# Changing a minibinder against a Thermus ASCH domain-containing protein

The target, an ASCH domain-containing protein from Thermus (possibly one domain of it): MPTPMIRFRGEYLEAVASGRKTCTLRFKRPKLQPGDRVRLAFGRRDRPTILEAVVREVAELHIPGEVEVVRVWLEAPTDEEAERLWETMAAEQEGLPSPSYGELLDRACQDSGTDLLDLLVDMVYANTDTVWAIWFEVVDA

The starting binder, 85 residues long: SEEEIAQLAKDMMKKAFKAARPVYKAFKKESSGDVDVDPDGDGDDDDYEVLEKRKKKLKKELLKDVDEEVLMDLITLYFNYVFNQ

The predicted pose of the binder on its target:
């Protein structure tokens, strides 16, 4: 069976190889689980640099509250409509569990080198409130 | 007061998002095709340079009059105020 591959832009090779970046965030559910061996491929698709790694953790992260604040304010046709949509959404959220994120999201952002505002903007463009965090450990640096 | 702080947060967010909204909508129309981004920008996407340029331009407008740390605090404060009422 072929070893799964996670592809990266070449500029991330040093951060991953040095252990400064130990997590990657993806919008598609990975077919990976803790303990899986994985190849981290950097740069050119026809001649990538490969690091061997082991998956340590996979987490599904939901951050609907902050994403929705950004989405409502960016997508509304006017400031007045943004306020009305937000007030309607807040009323509809009453009685629902509060959206939450915490130490896991903070750790994922830190370990992937991801800026939270960048993440929120990317999630609005991707039309999702869910991301997948994949933690890995390079075994032959 | 909490009401005064929440109103200030709303006004500052409104100003930031008002400045950014035209940039966001222009980019969204331009990329109504199949252009995807990875959440942390580390993936091997052929269109990465274009996507990063657009995201950087959007953040520039969002952060024109408020730094990023303050804006993120305002987003969180406003969310918590509205949803914890």
């Amino acid at each position: 069976m072929p070893t799964p591959m996670i592809r990266f832009r070449g500029e991330y090779l040093e951060a991953v190889a040095s252990g400064r970046k130990t997590c990657t965030l993806r919008f598609k559910r990975p077919k990976l689980q803790p303990g899986d061996r994985v190849r981290l491929a950097f740069g050119r698709r026809d001649r990538p640099t490969i690091l061997e790694a082991v998956v340590r953790e996979v987490a599904e992260l939901h951050i609907p509250g902050e994403v929705e604040v950004v989405r409502v304010w960016l997508e509304a046709p006017t400031d007045e409509e943004a306020e009305r949509l937000w007030e309607t959404m807040a009323a509809e959220q009453e009685g629902l569990p509060s959206p939450s994120y915490g130490e896991l999201l903070d750790r994922a952002c830190q370990d992937s080198g991801t800026d939270l505002l960048d993440l929120l903007v990317d999630m609005v463009y991707a039309n999702t409130d869910t991301v997948w965090a994949i933690w890995f450990e390079v075994v032959d640096a | 007061s909490e009401e005064e702080i929440a109103q200030l947060a709303k006004d500052m967010m409104k100003k930031a998002f008002k400045a950014a909204r035209p940039v966001y909508k222009a980019f969204k129309k331009e990329s109504s095709g199949d252009v995807d981004v990875d959440p942390d920008g580390d993936g091997d996407d052929d269109d990465y340079e274009v996507l990063e340029k657009r995201k950087k331009k959007l953040k520039k407008e969002l952060l024109k009059d408020v730094d990023e740390e303050v804006l993120m605090d305002l987003i969180t404060l406003y969310f918590n105020y509205v949803f914890n009422q």

The site spans a hydrophobic stretch of the target from Val69 to Leu74, a helical face from Leu116 to Tyr125, and a basic patch around Arg9. The binder covers it with three helices and a long acidic loop. All structures and binding outcomes here are computational estimates, not measurements.

## Alanine in place of Val37, leucine in place of Phe83

Binder Val37, in the loop, touches target Asp122, while Phe83 in helix 3 meets target Trp86, Ala90 and Gln93. What do smaller side chains do?

Prediction: Little changes, and the starting design stays. Ala37 only grazes target Phe27, and Leu83 target Pro99, so the original contacts may be dispensable.

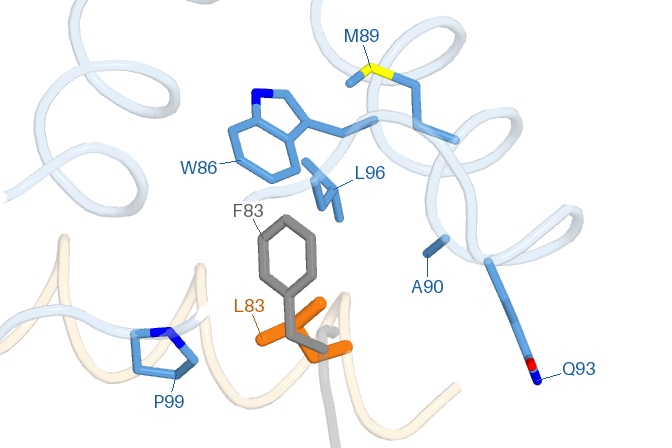
Leucine (orange) in place of binder Phe83 (gray), with target Trp86, Ala90 and Pro99 (blue). Dashes in these pictures mark polar contacts in a single prediction; the text follows the consensus of the predictions, so the two can differ.

## Isoleucine in place of Phe27, phenylalanine in place of Met72

Binder Phe27 in helix 1 rests on target Tyr125, and Met72 in helix 3 on target Leu116, Leu117 and Leu120. How do other hydrophobic shapes fare?

Prediction: The modelled interface deteriorates. Ile27 still reaches Tyr125, but Phe72 loses Leu117. A rigid ring may fit less well than flexible methionine, though either change could be responsible.

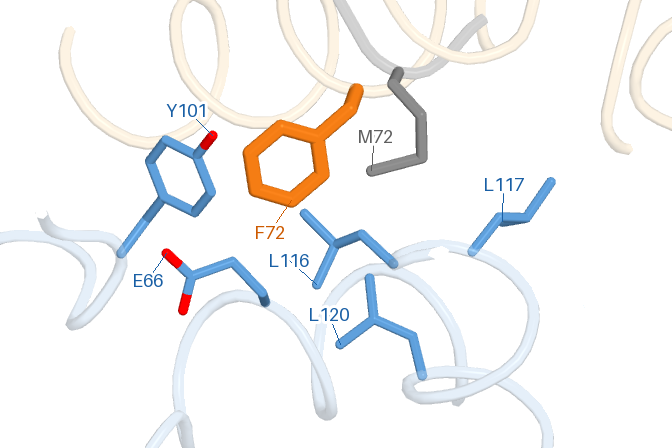
Phenylalanine in place of binder Met72, with target Leu116, Leu117 and Leu120.

## Phenylalanine in place of Tyr24, arginine in place of Lys59

Binder Tyr24 in helix 1 hydrogen-bonds to target Glu75, and Lys59 in helix 2 forms salt bridges with target Asp115 and Asp118. Can close relatives stand in?

Prediction: A large predicted loss follows, with no reliable bound arrangement. Arginine keeps the charge whereas phenylalanine lacks the hydroxyl, making position 24 the likelier cause.

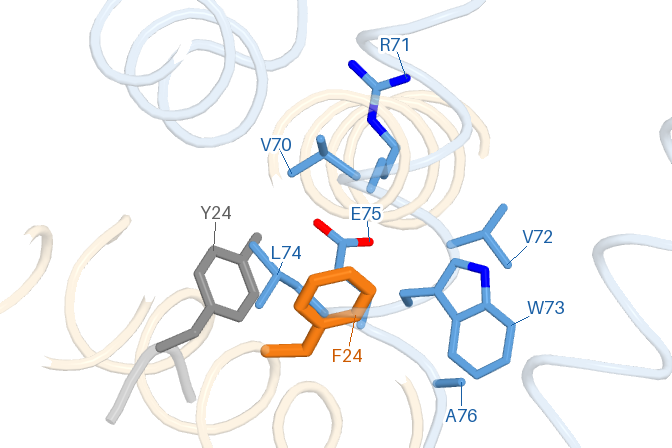
Phenylalanine in place of binder Tyr24, overlaid on the earlier design's pose, with target Leu74 and Glu75.

## Serine in place of Phe17

Binder Phe17 in helix 1 lies against target Val70, Trp73 and Leu74. What happens with a small polar residue?

Prediction: Predicted affinity falls sharply, and the binder cannot be placed with confidence. Serine probably leaves this hydrophobic patch poorly covered.

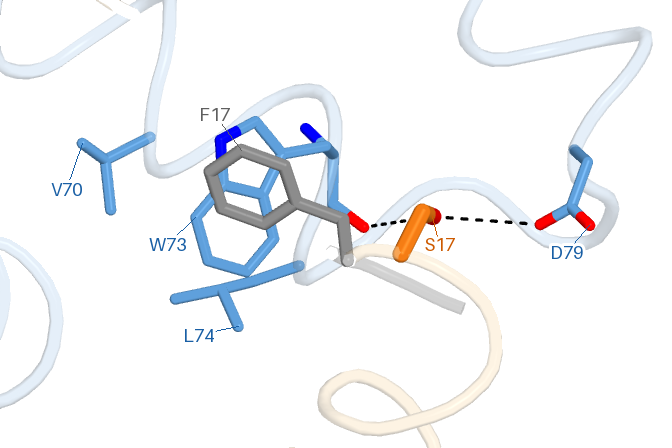
Serine in place of binder Phe17, with target Val70, Trp73 and Leu74.

## Glutamine in place of Met13, tyrosine in place of Leu71, phenylalanine in place of Ile75

Binder Met13 in helix 1 touches target Val69 and Trp73. In helix 3, Leu71 brushes target Leu117, and Ile75 meets target Glu66 and Val69. How do added polarity and bulk fare?

Prediction: This candidate is far inferior by the score, and its placement is uncertain. Burying a polar group or crowding the helices could each explain it.

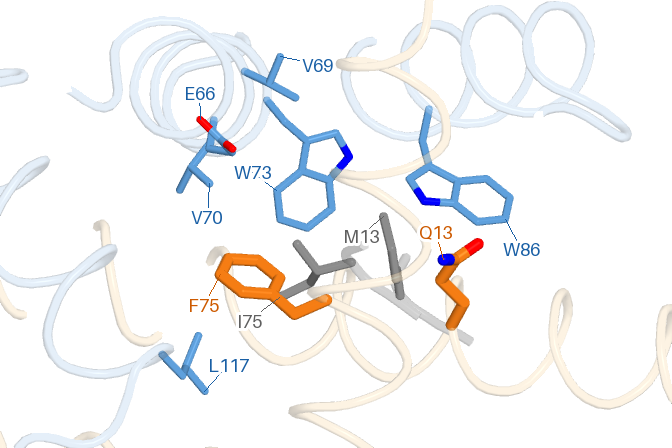
Phenylalanine in place of binder Ile75 and glutamine in place of Met13, with target Val69 and Trp73.

## Tyrosine in place of Leu51

Binder Leu51 in helix 2 makes no lasting target contact. Does a longer, aromatic side chain matter?

Prediction: Predicted affinity rises, making this the best design so far. Tyr51 hydrogen-bonds to target Asp122 and lies against target Tyr125, apparently reaching a surface that leucine cannot.

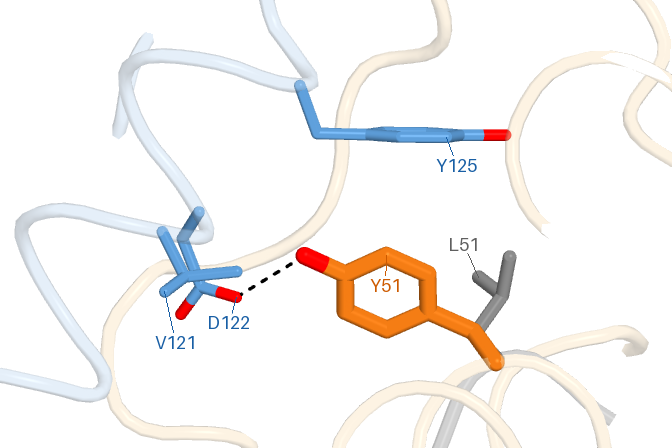
Tyrosine in place of binder Leu51, with target Asp122 and Tyr125.

## Leucine in place of Phe17

The ring of binder Phe17 spans target Val70, Trp73 and Leu74. Can an aliphatic side chain do the job?

Prediction: The change is predicted to destabilize the complex. Leu17 keeps Val70 and Trp73, but both it and binder Leu58 lose Leu74. The patch seems to need size as well as hydrophobicity.

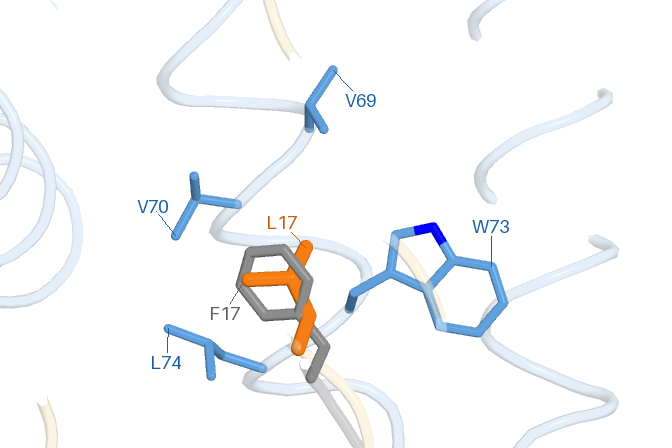
Leucine in place of binder Phe17, with target Val70, Trp73 and Leu74.

## Methionine in place of Phe27, valine in place of Ser31

Binder Phe27 and the loop's Ser31 both touch target Tyr125, the serine with a hydrogen bond. What comes of reshaping this pair?

Prediction: The modelled interface improves, and both changes carry forward. Both new residues contact Tyr125, which hydrogen-bonds to the binder backbone at Val31 and Ser32. Together they may enclose its ring more snugly.

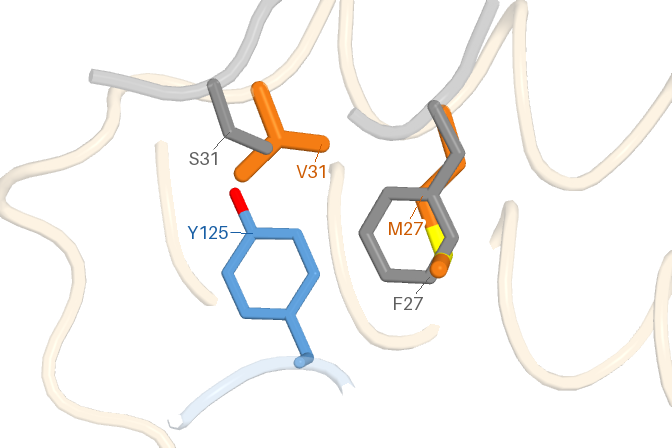
Valine in place of binder Ser31 and methionine in place of Phe27, with target Tyr125.

## Proline in place of Gly33, glycine in place of Asp47, serine in place of Glu68

Binder Gly33 in the loop skims target Tyr125, and Asp47 in helix 2 has no steady partner. Glu68 in helix 3 touches target Leu117 near the like-charged Asp115. Does removing negative charge matter?

Prediction: The result is about level, and nothing is kept. Ser68 hydrogen-bonds to Asp115, but some packing elsewhere is lost, perhaps offsetting it. Pro33 and Gly47 add no contacts.

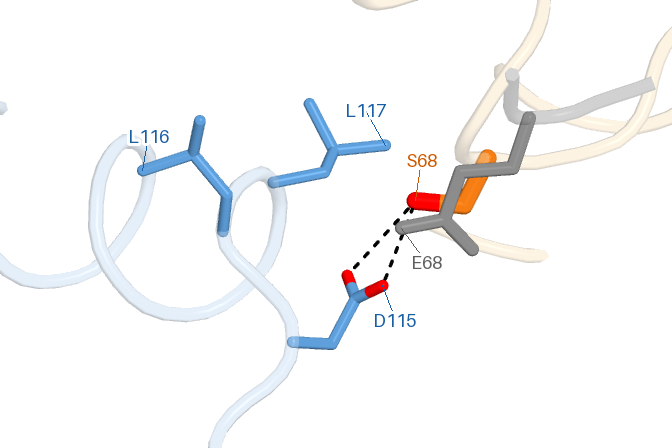
Serine in place of binder Glu68, with target Asp115 and Leu117.

## Serine in place of Phe17, leucine in place of Gly43

Binder Phe17 covers target Val70, Trp73 and Leu74, while Gly43 in the loop just reaches target Arg9. How does this combination fare?

Prediction: The modelled interface deteriorates badly. Ser17 touches Trp73 and hydrogen-bonds to its backbone but loses Val70 and Leu74, and Leu43 finds no partner. Serine's earlier result alone points to the missing ring.

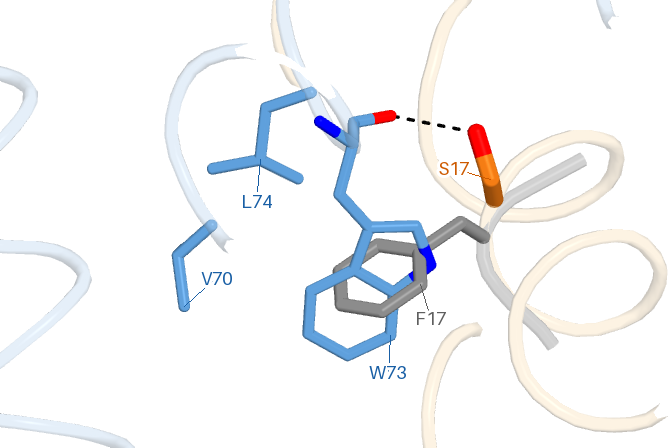
Serine in place of binder Phe17, with target Val70, Trp73 and Leu74.

## Serine in place of Thr76

Binder Thr76 in helix 3 hydrogen-bonds to target Glu66. Does its methyl group count?

Prediction: Predicted affinity holds steady, and threonine stays. Ser76 makes the same bond, suggesting that the methyl adds little.

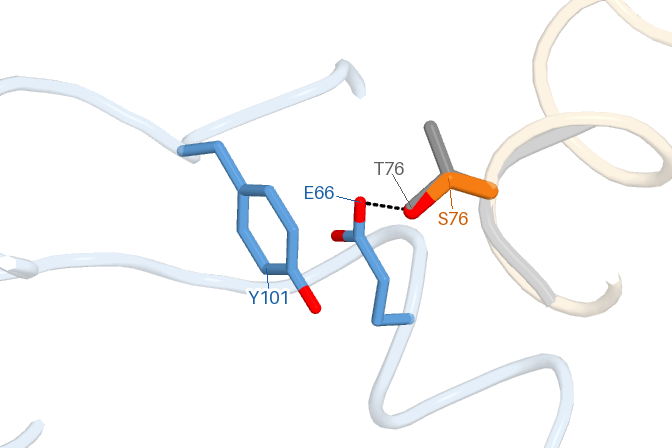
Serine in place of binder Thr76, with target Glu66 and Tyr101.

## Tryptophan in place of Asp38 and Leu58, aspartate in place of Gly43

In the binder loop, Asp38 contacts target Arg9, Arg26 and Phe27, and Gly43 grazes Arg9. Leu58 in helix 2 sits on target Leu74 and Val121. What does extra bulk do?

Prediction: The predicted loss is large, and no dependable pose emerges. Either tryptophan might crowd the interface, but the three effects cannot be separated.

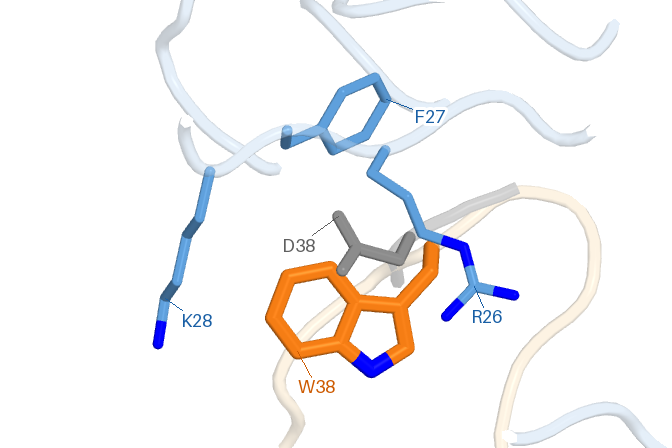
Tryptophan in place of binder Asp38, with target Arg26 and Phe27.

## Glutamine in place of Gly41, lysine in place of Tyr51

Binder Gly41 in the loop bonds backbone to backbone with target Arg9, and Tyr51 engages target Asp122 and Tyr125. Do long polar side chains suit these spots?

Prediction: Predicted affinity drops steeply. Gln41 hardly reaches Arg9, and Lys51 makes no steady contact despite the nearby aspartate. Both losses plausibly contribute.

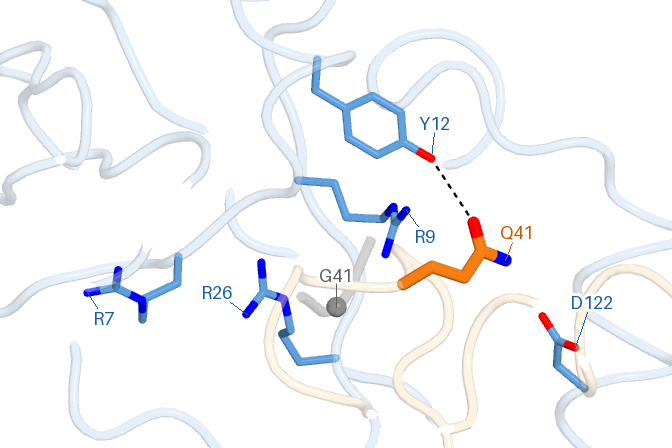
Glutamine in place of binder Gly41, with target Arg7, Arg9 and Tyr12.

## Glutamine in place of Gly41, histidine in place of Lys55

Binder Gly41 pairs with the backbone of target Arg9, while Lys55 in helix 2 forms a salt bridge with target Asp122. What follows from changing both?

Prediction: The pair is predicted to destabilize the complex greatly. Gln41 keeps a hydrogen bond to Arg9 but loses the backbone pairing, and His55 trades the salt bridge for a hydrogen bond. The loop may need glycine's flexibility, though Gln41 is never tested alone.

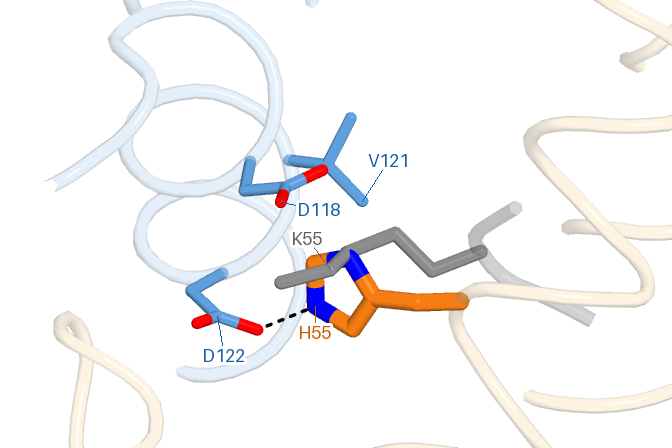
Histidine in place of binder Lys55, with target Asp118, Val121 and Asp122.

## Leucine in place of Lys59

Binder Lys59 touches target Leu117 and pairs with target Asp115 and Asp118. How much does its charge matter?

Prediction: The candidate is about even by the score, and lysine stays. Leu59 loses the salt bridges but still contacts Leu117 and Asp118. Binder Lys55 picks up a bridge to Asp118, which may compensate.

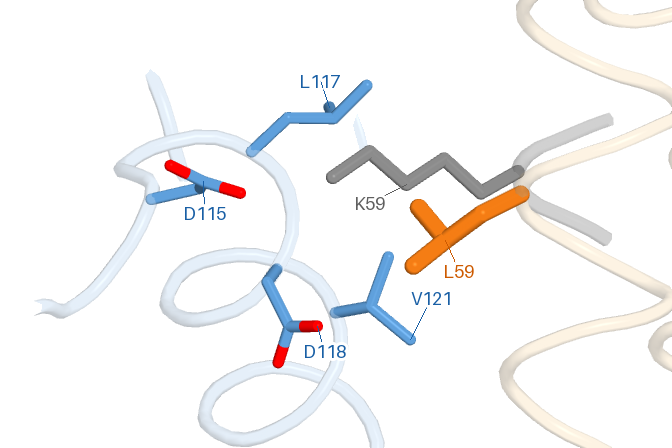
Leucine in place of binder Lys59, with target Asp115, Leu117 and Asp118.

## Proline in place of Gly33, serine in place of Glu68, lysine in place of Phe79

Binder Gly33 skims target Tyr125, and Glu68 lies near target Asp115. Phe79 in helix 3 contacts target Gly65, Val69, Trp86 and Pro99. How does this shift in charge play out?

Prediction: A predicted gain carries all three changes forward. Lys79 keeps most of the ring's contacts, adding a salt bridge to target Glu66 and a hydrogen bond to the backbone of target Ser98. Ser68 bonds to Asp115, while Pro33 remains peripheral. Those two changes were neutral alongside Gly47, so Lys79 is the likely contributor, though it is not isolated.

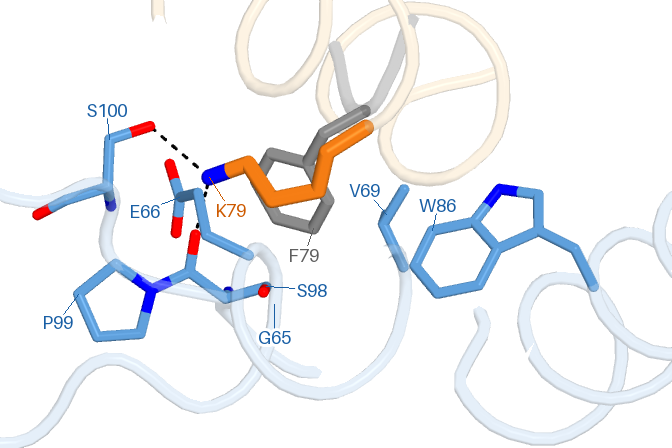
Lysine in place of binder Phe79, with target Glu66, Trp86 and Ser98.

## Phenylalanine in place of Tyr24

Binder Tyr24 lies against target Leu74 and Glu75, hydrogen-bonding to the latter. What does removing only its hydroxyl do?

Prediction: Predicted affinity falls a long way. Phe24 keeps the packing and also reaches target Val124, but the bond to Glu75 is gone. That bond appears important, which also fits the earlier loss alongside Arg59.

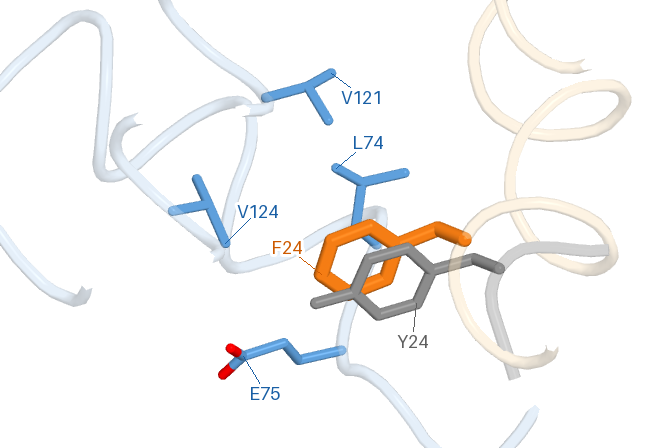
Phenylalanine in place of binder Tyr24, with target Leu74, Glu75 and Val124.

## What this target wants from a binder

The best design overall carries Met27, Val31, Pro33, Tyr51, Ser68 and Lys79. It is far superior to the start by the score, with a confidently modelled interface.

Its sequence: SEEEIAQLAKDMMKKAFKAARPVYKAMKKEVSPDVDVDPDGDGDDDDYEVYEKRKKKLKKELLKDVDSEVLMDLITLYKNYVFNQ

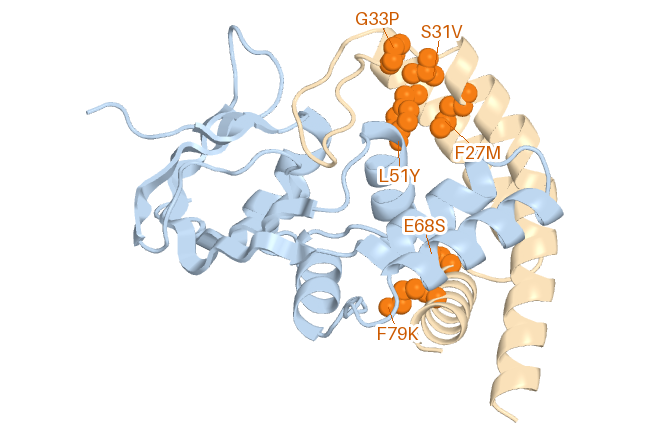
The final complex, with the target pale blue, the binder pale orange and the changed side chains as orange spheres.

On binder helix 1, the predictions favor a large hydrophobic ring at position 17, covering target Val70, Trp73 and Leu74, and a tyrosine at 24 to bond with target Glu75. Around target Tyr125 they favor methionine at 27 together with valine at 31, plus a tyrosine at 51 that also bonds to target Asp122. On helix 3, the favored combination sets lysine at 79 against target Glu66 and serine at 68 against target Asp115.

Binder positions 37, 59, 76 and 83 appear to tolerate the changes in the level candidates. The predictions argue against shrinking binder Phe17 or removing the hydroxyl of Tyr24. More tentatively, since these changes came in groups, they favor keeping binder Gly41 and Lys55, and avoiding a polar residue at 13 or bulky rings at 38, 58, 71, 72 and 75.